# A minibinder against the 3-isopropylmalate dehydratase small subunit

The binder covers a mostly helical surface on the small subunit of 3-isopropylmalate dehydratase from Pyrobaculum calidifontis. Leucines and a tyrosine near the target's C terminus form a hydrophobic patch, and arginines and glutamates add charge to the site.

Target sequence: MLIRGRAIVYGDKIDTDVIIPAKYLVYTDPAILGQHAMEPIDPEFPKKAKGAILVAGRAFGMGSSREQAAIALKGAGVLAVVAESFARIFYRNAINVGLPVLQAPGVRAKVREGDELEVDLTGGVVRNLTTGEAIQGKPLAGLPLEILKAGGLLQYLKNRA

Starting binder, 67 residues: DKNMRELIRLVNQLLELADIREELGRIDPEVERKISETRDKVFATARKVMPEEGFQKFKKLVDEYLA

The predicted pose of the binder on its target:
């Protein structure tokens, strides 16, 4: 499963209050949540997120367990999140809402804002098409991959019903 | 669709337990017991919403994931 897009780059320890501030949790519409994604650190995020691959450092999605963080990123049009590491609950929430995620240690050293990336979820490879470099991450396989391919856990289970 | 909502809840619980098991990196009897118990509930609930063919495919994928 190949995903291609331009990189938008952030640092370490991006918590769920940064991804989607608590004041927006009254909304359920992904489009509305997406308009406010990353707002505390990047007011321009909604303008550049559509069709982008979000690249981050360690512990992306730390903090409270809020599914709206993954929904907001997907609603903004983020195609995938590639991070050095993820908070476990955010990683699970992303797969459950159909937002592709890939853990790729070393990715922050090899990707700059605007680089063109190709992410191979099943091979676990991030290819930087701008520089020619590649980063080996953790492949997605099995049940998590099938959930993601279906577009989320609800859709996966409905397809079996 | 109470059965579908319950199945979603149970599958999420199972996936979370599997993540905990992987993070521990060793066999913990209480975690293994909870995985087994939750898996059984997942399959019991899945049978209520899935035809037999779909259930068998689902069960195989879950069993493989938990192996």
């Amino acid at each position: 499963m190949l995903i291609r897009g331009r990189a938008i780059v952030y640092g370490d320890k991006i918590d769920t209050d940064v991804i989607i501030p608590a004041k927006y949790l009254v909304y359920t519409d992904p489009a509305i949540l997406g308009q406010h994604a990353m707002e505390p650190i990047d007011p321009e995020f909604p303008k550049k997120a559509k069709g982008a691959i979000l690249v981050a450092g360690r512990a992306f999605g730390m903090g409270s367990s809020r599914e709206q963080a993954a929904i907001a990123l997907k609603g903004a049009g983020v195609l995938a999140v590639v991070a050095e590491s993820f908070a476990r609950i955010f990683y699970r929430n992303a797969i459950n809402v159909g937002l592709p995620v890939l853990q790729a240690p070393g990715v922050r050293a090899k990707v700059r804002e605007g680089d063109e990336l190709e992410v191979d979820l099943t091979g676990g490879v991030v290819r930087n098409l701008t520089t020619g470099e590649a980063i080996q991450g953790k492949p997605l396989a099995g049940l998590p991959l099938e959930i993601l391919k279906a577009g989320g856990l609800l859709q996966y289970l409905k397809n079996r019903a | 669709d109470k059965n579908m909502r319950e199945l979603i809840r149970l599958v999420n619980q199972l996936l979370e337990l599997a993540d905990i098991r992987e993070e521990l990196g060793r066999i913990d009897p209480e975690v293994e017991r909870k995985i087994s118990e939750t898996r059984d509930k997942v399959f019991a609930t899945a049978r209520k919403v899935m035809p037999e063919e779909g259930f068998q495919k689902f069960k195989k994928l879950v069993d493989e994931y938990l192996a």

Binder helix 1 runs from target Leu157 to Arg88, a binder loop meets the target's last residues, and helix 3 lies against target Leu143, Pro144 and Tyr156. All structures and binding changes here come from computational prediction, and none is measured. Each variant is compared with the baseline, the best design so far.

## Helix 1 and helix 3

The first variant changes binder Asn12, which hydrogen-bonds to target Asn96, to Lys. Our model suggests that this edit greatly enhances recognition of the target, and it enters the baseline. Lys12 forms a salt bridge with target Glu67 and lies against Leu153, so its length and charge probably both help. Elsewhere, binder Tyr65 gains a hydrogen bond to target Arg92 and Glu23 packs against target Arg88, while Glu22 loses its salt bridge to target Lys138.

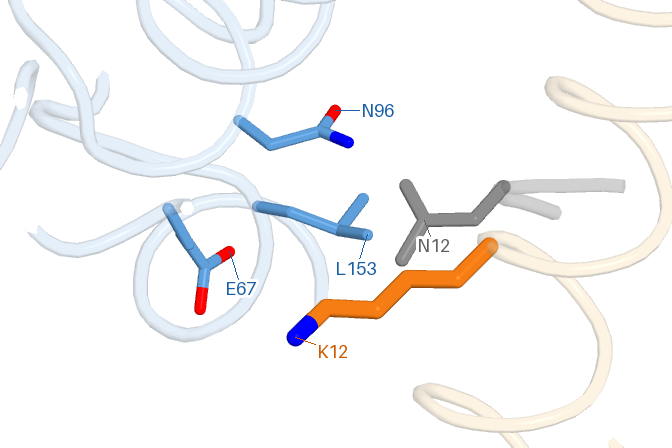
Asn12 to Lys, with the old side chain in gray, the new one in orange, and target Glu67, Asn96 and Leu153 in blue. Dashes in these pictures mark polar contacts in a single prediction; some don't hold up in repeat predictions, and the text doesn't count them.

Binder Phe58, which rests on target Tyr156 and Leu157 from helix 3, becomes Glu. The complex with this variant is predicted to be less tight than the baseline complex, so Phe58 stays. Glu58 hydrogen-bonds to Tyr156 and pairs with target Arg160, but leaves Leu157. The polar links apparently do not repay the lost hydrophobic packing.

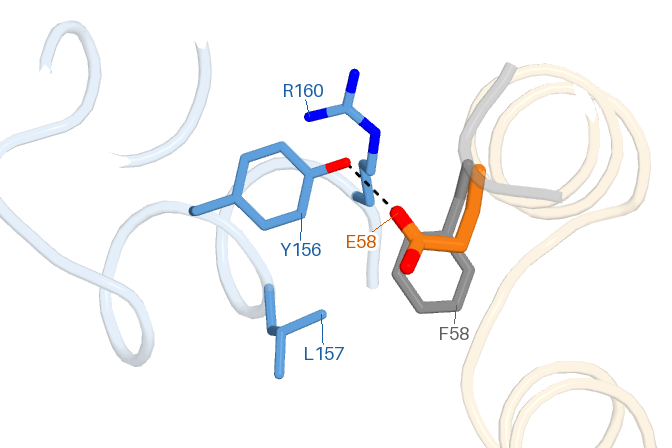
Phe58 to Glu, with target Tyr156, Leu157 and Arg160.

The next variant combines Leu15 to Tyr in helix 1 with Phe58 to Met. Leu15 touches target Arg92, and Phe58 covers target Tyr156 and Leu157. In this binder, the pair sharply reduces predicted binding and is dropped. Tyr15 spreads across target Arg92, Asn96, Leu143 and Ile147, Met58 keeps only Leu157, and binder Tyr65 loses its hydrogen bond. Crowding at position 15 or loss of the ring at 58 could be responsible, but their effects cannot be separated.

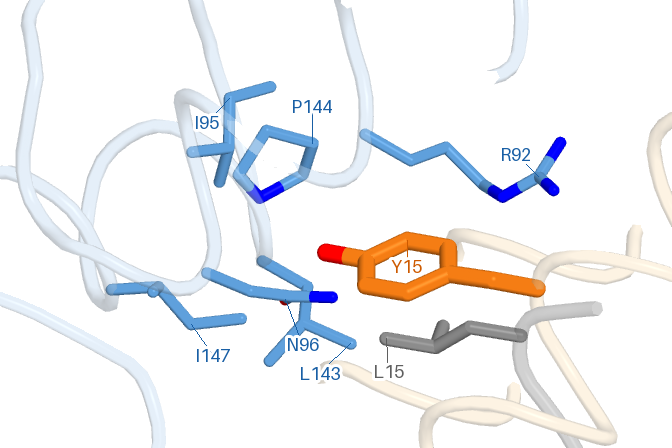
Leu15 to Tyr, with target Arg92, Asn96, Leu143 and Ile147.

Leu7 to Ser replaces a helix 1 side chain that leans on target Leu157. When introduced into this binder, it has essentially no effect on modelled binding, and the baseline stands. Ser7 only grazes Leu157, perhaps at little cost because binder Met4, Ile8 and Phe58 also cover that leucine.

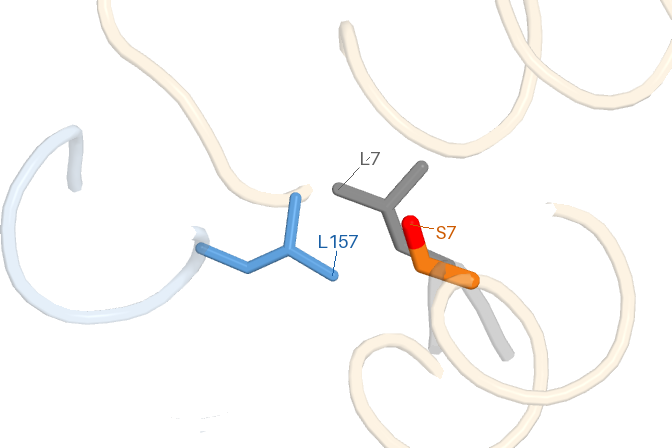
Leu7 to Ser, beside target Leu157.

Lys12 to Gln alters the binder residue that contacts target Glu67 and Leu153. Our model suggests that the edit hinders recognition, so Lys12 remains. Gln12 still reaches Leu153 but cannot form the salt bridge, which points to charge as an important part of the lysine's contribution.

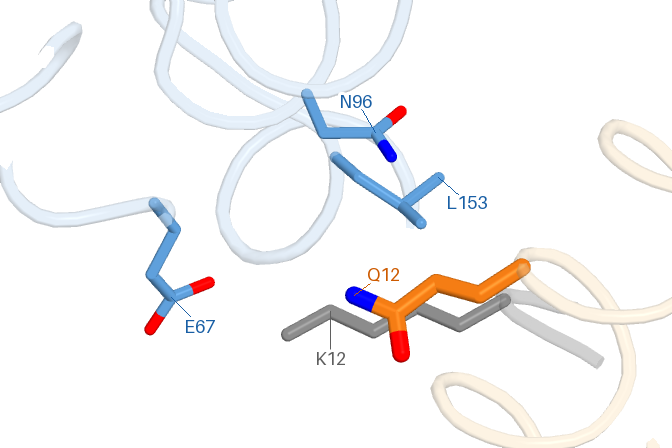
Lys12 to Gln, with target Glu67, Asn96 and Leu153.

In helix 3, Tyr65 to Ala removes a ring that lies on target Leu143 and Pro144 and hydrogen-bonds to Arg92. This variant is expected to bind about as tightly as the baseline and is not carried forward. Ala65 makes only glancing contact with Leu143, while binder Leu15 now packs there. Either that compensates, or the tyrosine's contacts add little.

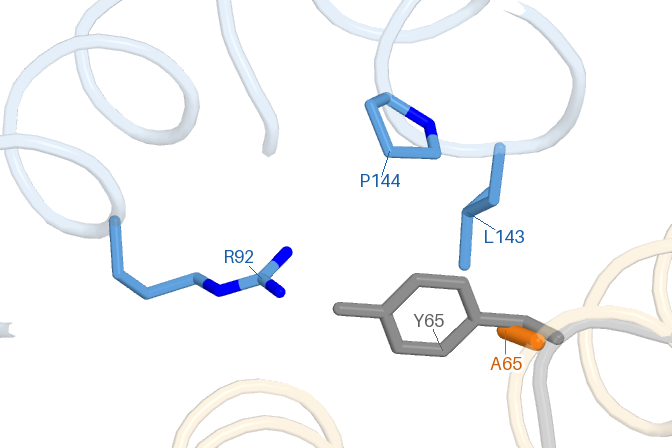
Tyr65 to Ala, with target Arg92, Leu143 and Pro144.

## The hydrophobic patch

Binder Met4, near the start of helix 1 and against target Leu157 and Lys158, becomes Pro. In this binder, the edit reduces computed binding and is set aside. Pro4 merely brushes target Leu154. Lost reach is a likely cause, and proline, which lacks a backbone amide hydrogen, may also disturb the helix.

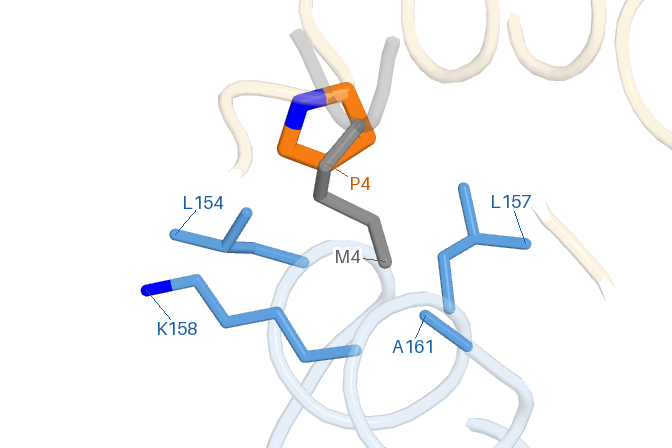
Met4 to Pro, with target Leu154, Leu157 and Lys158.

Val11 to Ala trims a helix 1 residue that sits on target Leu153. Introducing it leaves predicted binding about the same, and the baseline keeps Val11. Ala11 still meets Leu153, although binder Lys12 no longer does. A methyl group seems sufficient here.

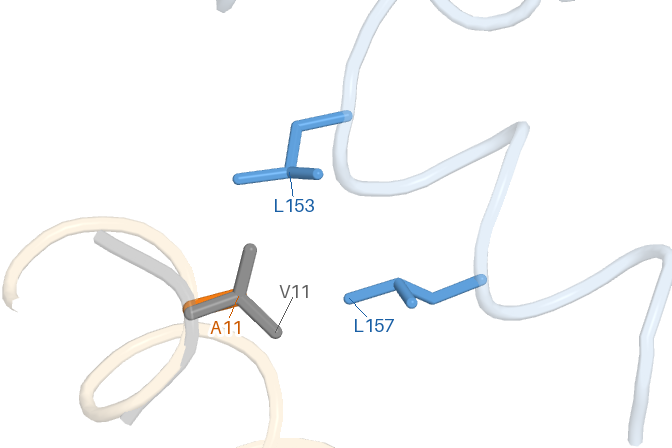
Val11 to Ala, with target Leu153 and Leu157.

Phe58 to Tyr adds a hydroxyl to the binder ring that covers target Tyr156 and Leu157. Our model suggests that this strongly hinders recognition, so Phe58 is retained. Tyr58 touches the same residues, and binder Glu22 even regains its salt bridge to target Lys138, so the contacts do not explain the drop. One possibility is that the hydroxyl is costly to bury.

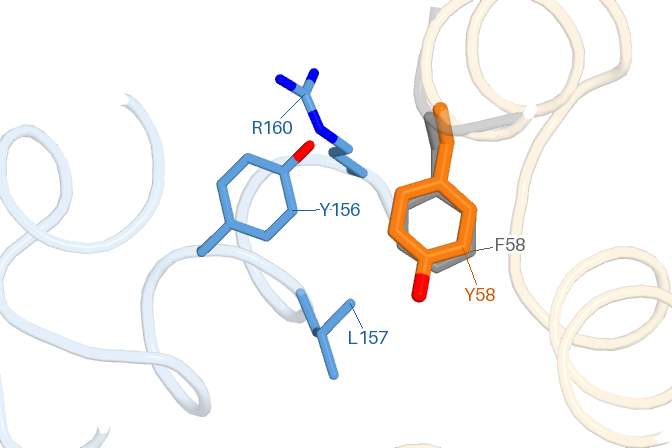
Phe58 to Tyr, with target Tyr156, Leu157 and Arg160.

## Along the face of helix 1

Binder Asp19, which lies against target Arg88 and forms a salt bridge with Arg92, becomes Ser. The modelled complex is far less tight than with the baseline, and the edit is dropped. Ser19 keeps the Arg88 contact but has no charge to offer Arg92, which probably explains the loss. Binder Glu23 also stops packing against Arg88, but it does so with Tyr65 to Ala too, at no evident cost.

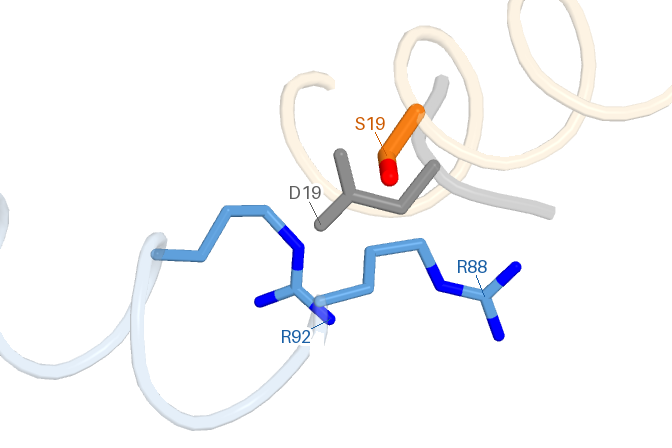
Asp19 to Ser, with target Arg88 and Arg92.

Ile8 to Val shortens a binder side chain in contact with target Leu154 and Leu157. In this binder, the edit boosts predicted binding, and Val8 joins Lys12 in the baseline. Valine touches the same leucines, so the contacts give no clear reason. The smaller residue may let the helices fit together more comfortably.

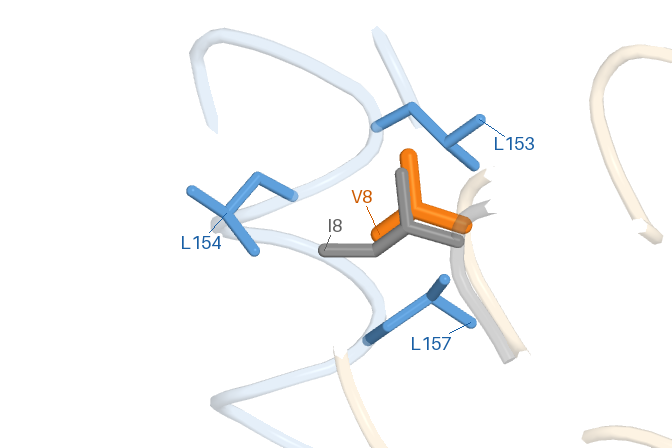
Ile8 to Val, with target Leu153, Leu154 and Leu157.

Lys12 to Asn comes together with Val49 to Leu in helix 2. Lys12 engages target Glu67 and Leu153, whereas Val49 hardly reaches target Ala161. When introduced into this binder, the edits impair computed binding, and neither is kept. Asn12 returns to its hydrogen bond with target Asn96, Leu49 stays marginal, and binder Pro51 loses contact with Ala161. The missing salt bridge fits the earlier results at position 12, though Leu49 may contribute.

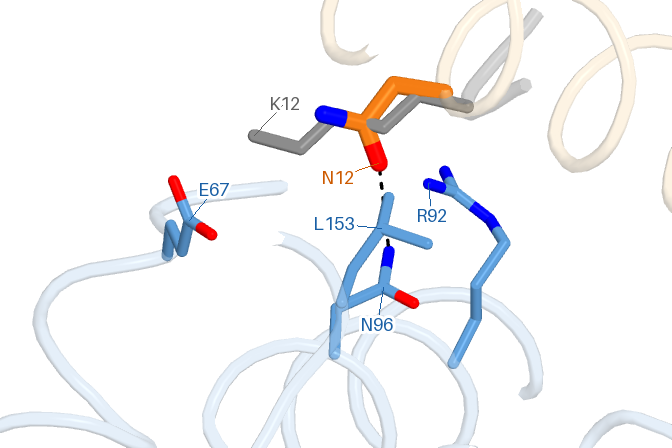
Lys12 to Asn, with target Glu67, Asn96 and Leu153.

## The loop and the edges of the site

Pro51 to Ala changes a binder loop residue that rests on target Ala161. Our model suggests that the edit weakens recognition, and Pro51 stays. Ala51 gives up that contact and only skims target Arg160. The proline ring may both supply packing and hold the loop in shape.

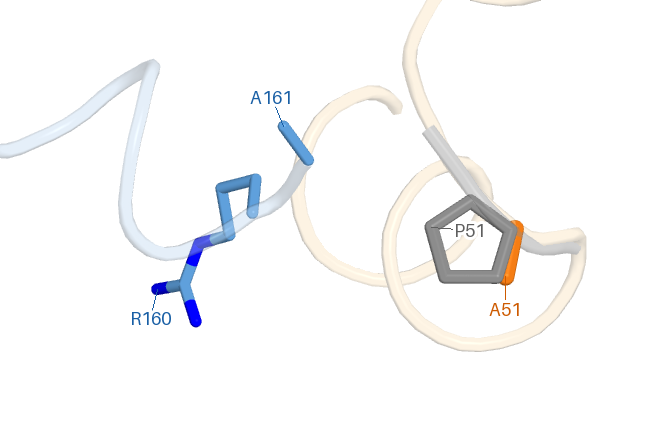
Pro51 to Ala, with target Arg160 and Ala161.

Another variant pairs Glu22 to Asn in helix 1 with Tyr65 to Phe. Glu22 has only faint contact with target Lys138, while Tyr65 meets target Arg92, Leu143 and Pro144. The complex is predicted to be tighter than with the baseline, so both edits are carried forward. Asn22 has no consistent partner, Phe65 keeps only Pro144, and binder Leu61 gains packing against Leu143. A more hydrophobic fit along helix 3 could help, but neither edit is tested alone.

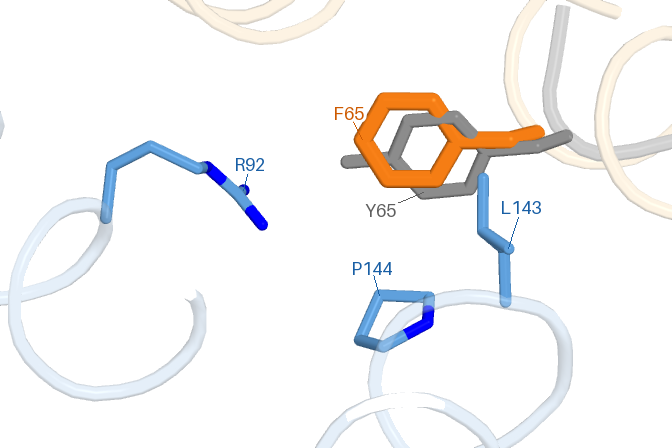
Tyr65 to Phe, with target Arg92, Leu143 and Pro144.

Binder Pro51, still against target Ala161, now becomes Tyr. In this binder, the edit lowers modelled binding and is not adopted. Tyr51 lies along target Arg160, and their backbones share a hydrogen bond. As with alanine, losing the Ala161 contact or proline's rigidity seems to outweigh what is gained.

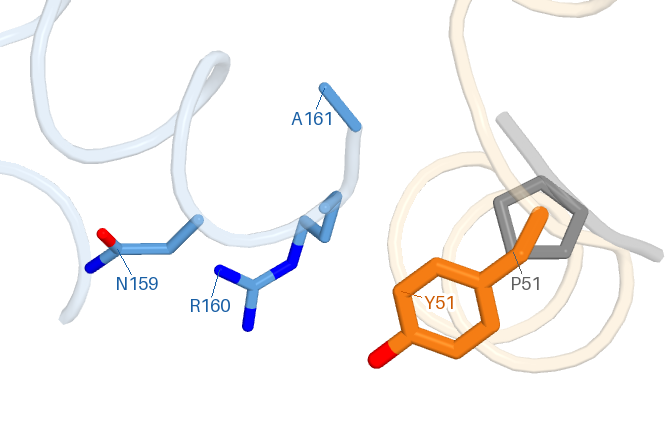
Pro51 to Tyr, with target Asn159, Arg160 and Ala161.

Glu23 to Ser replaces a helix 1 residue that forms a salt bridge with target Arg88. When introduced into this binder, it has no appreciable effect on predicted binding, and Glu23 remains. Ser23 scarcely reaches Arg88. The bridge may be worth little because water competes for charges at the edge of an interface.

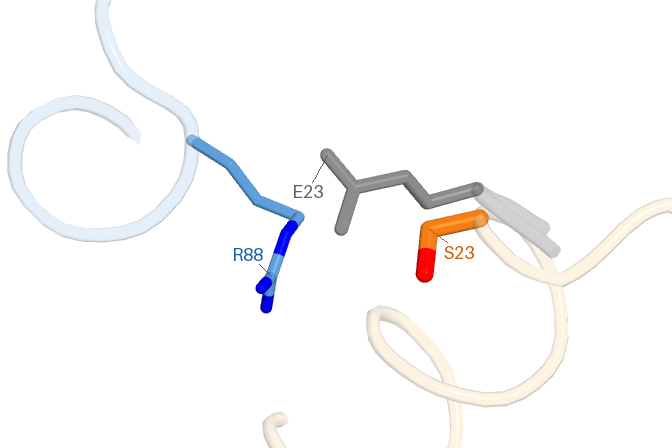
Glu23 to Ser, beside target Arg88.

## The whole interface

The best design carries Ile8 to Val, Asn12 to Lys, Glu22 to Asn and Tyr65 to Phe. It is predicted to bind far better than the start, and its interface is modelled with confidence.

Final sequence: DKNMRELVRLVKQLLELADIRNELGRIDPEVERKISETRDKVFATARKVMPEEGFQKFKKLVDEFLA

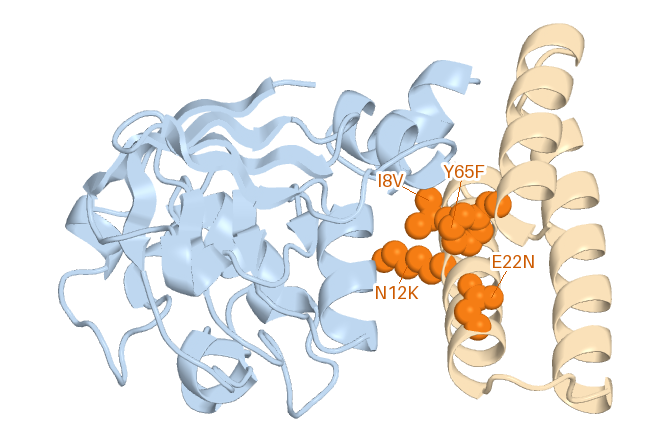
The final complex, with the target in pale blue, the binder in pale orange and the side chains that differ from the start as orange spheres.

The predictions favor a binder that combines hydrophobic packing with specific charge pairs: Lys at position 12 for target Glu67, and Asp at 19 for target Arg92. On the hydrophobic patch they favor Phe at 58 against target Tyr156 and Leu157, Val over Ile at 8 beside target Leu154, and Met over Pro at 4. In the loop, they prefer Pro at 51 against target Ala161. Asn22 and Phe65 are supported only as a pair.

Binder positions 7, 11, 23 and 65 each tolerate a smaller side chain when changed individually. The predictions argue against neutral replacements at 12 or 19, a charge or hydroxyl at 58, and giving up the loop proline, even where the replacement makes new contacts.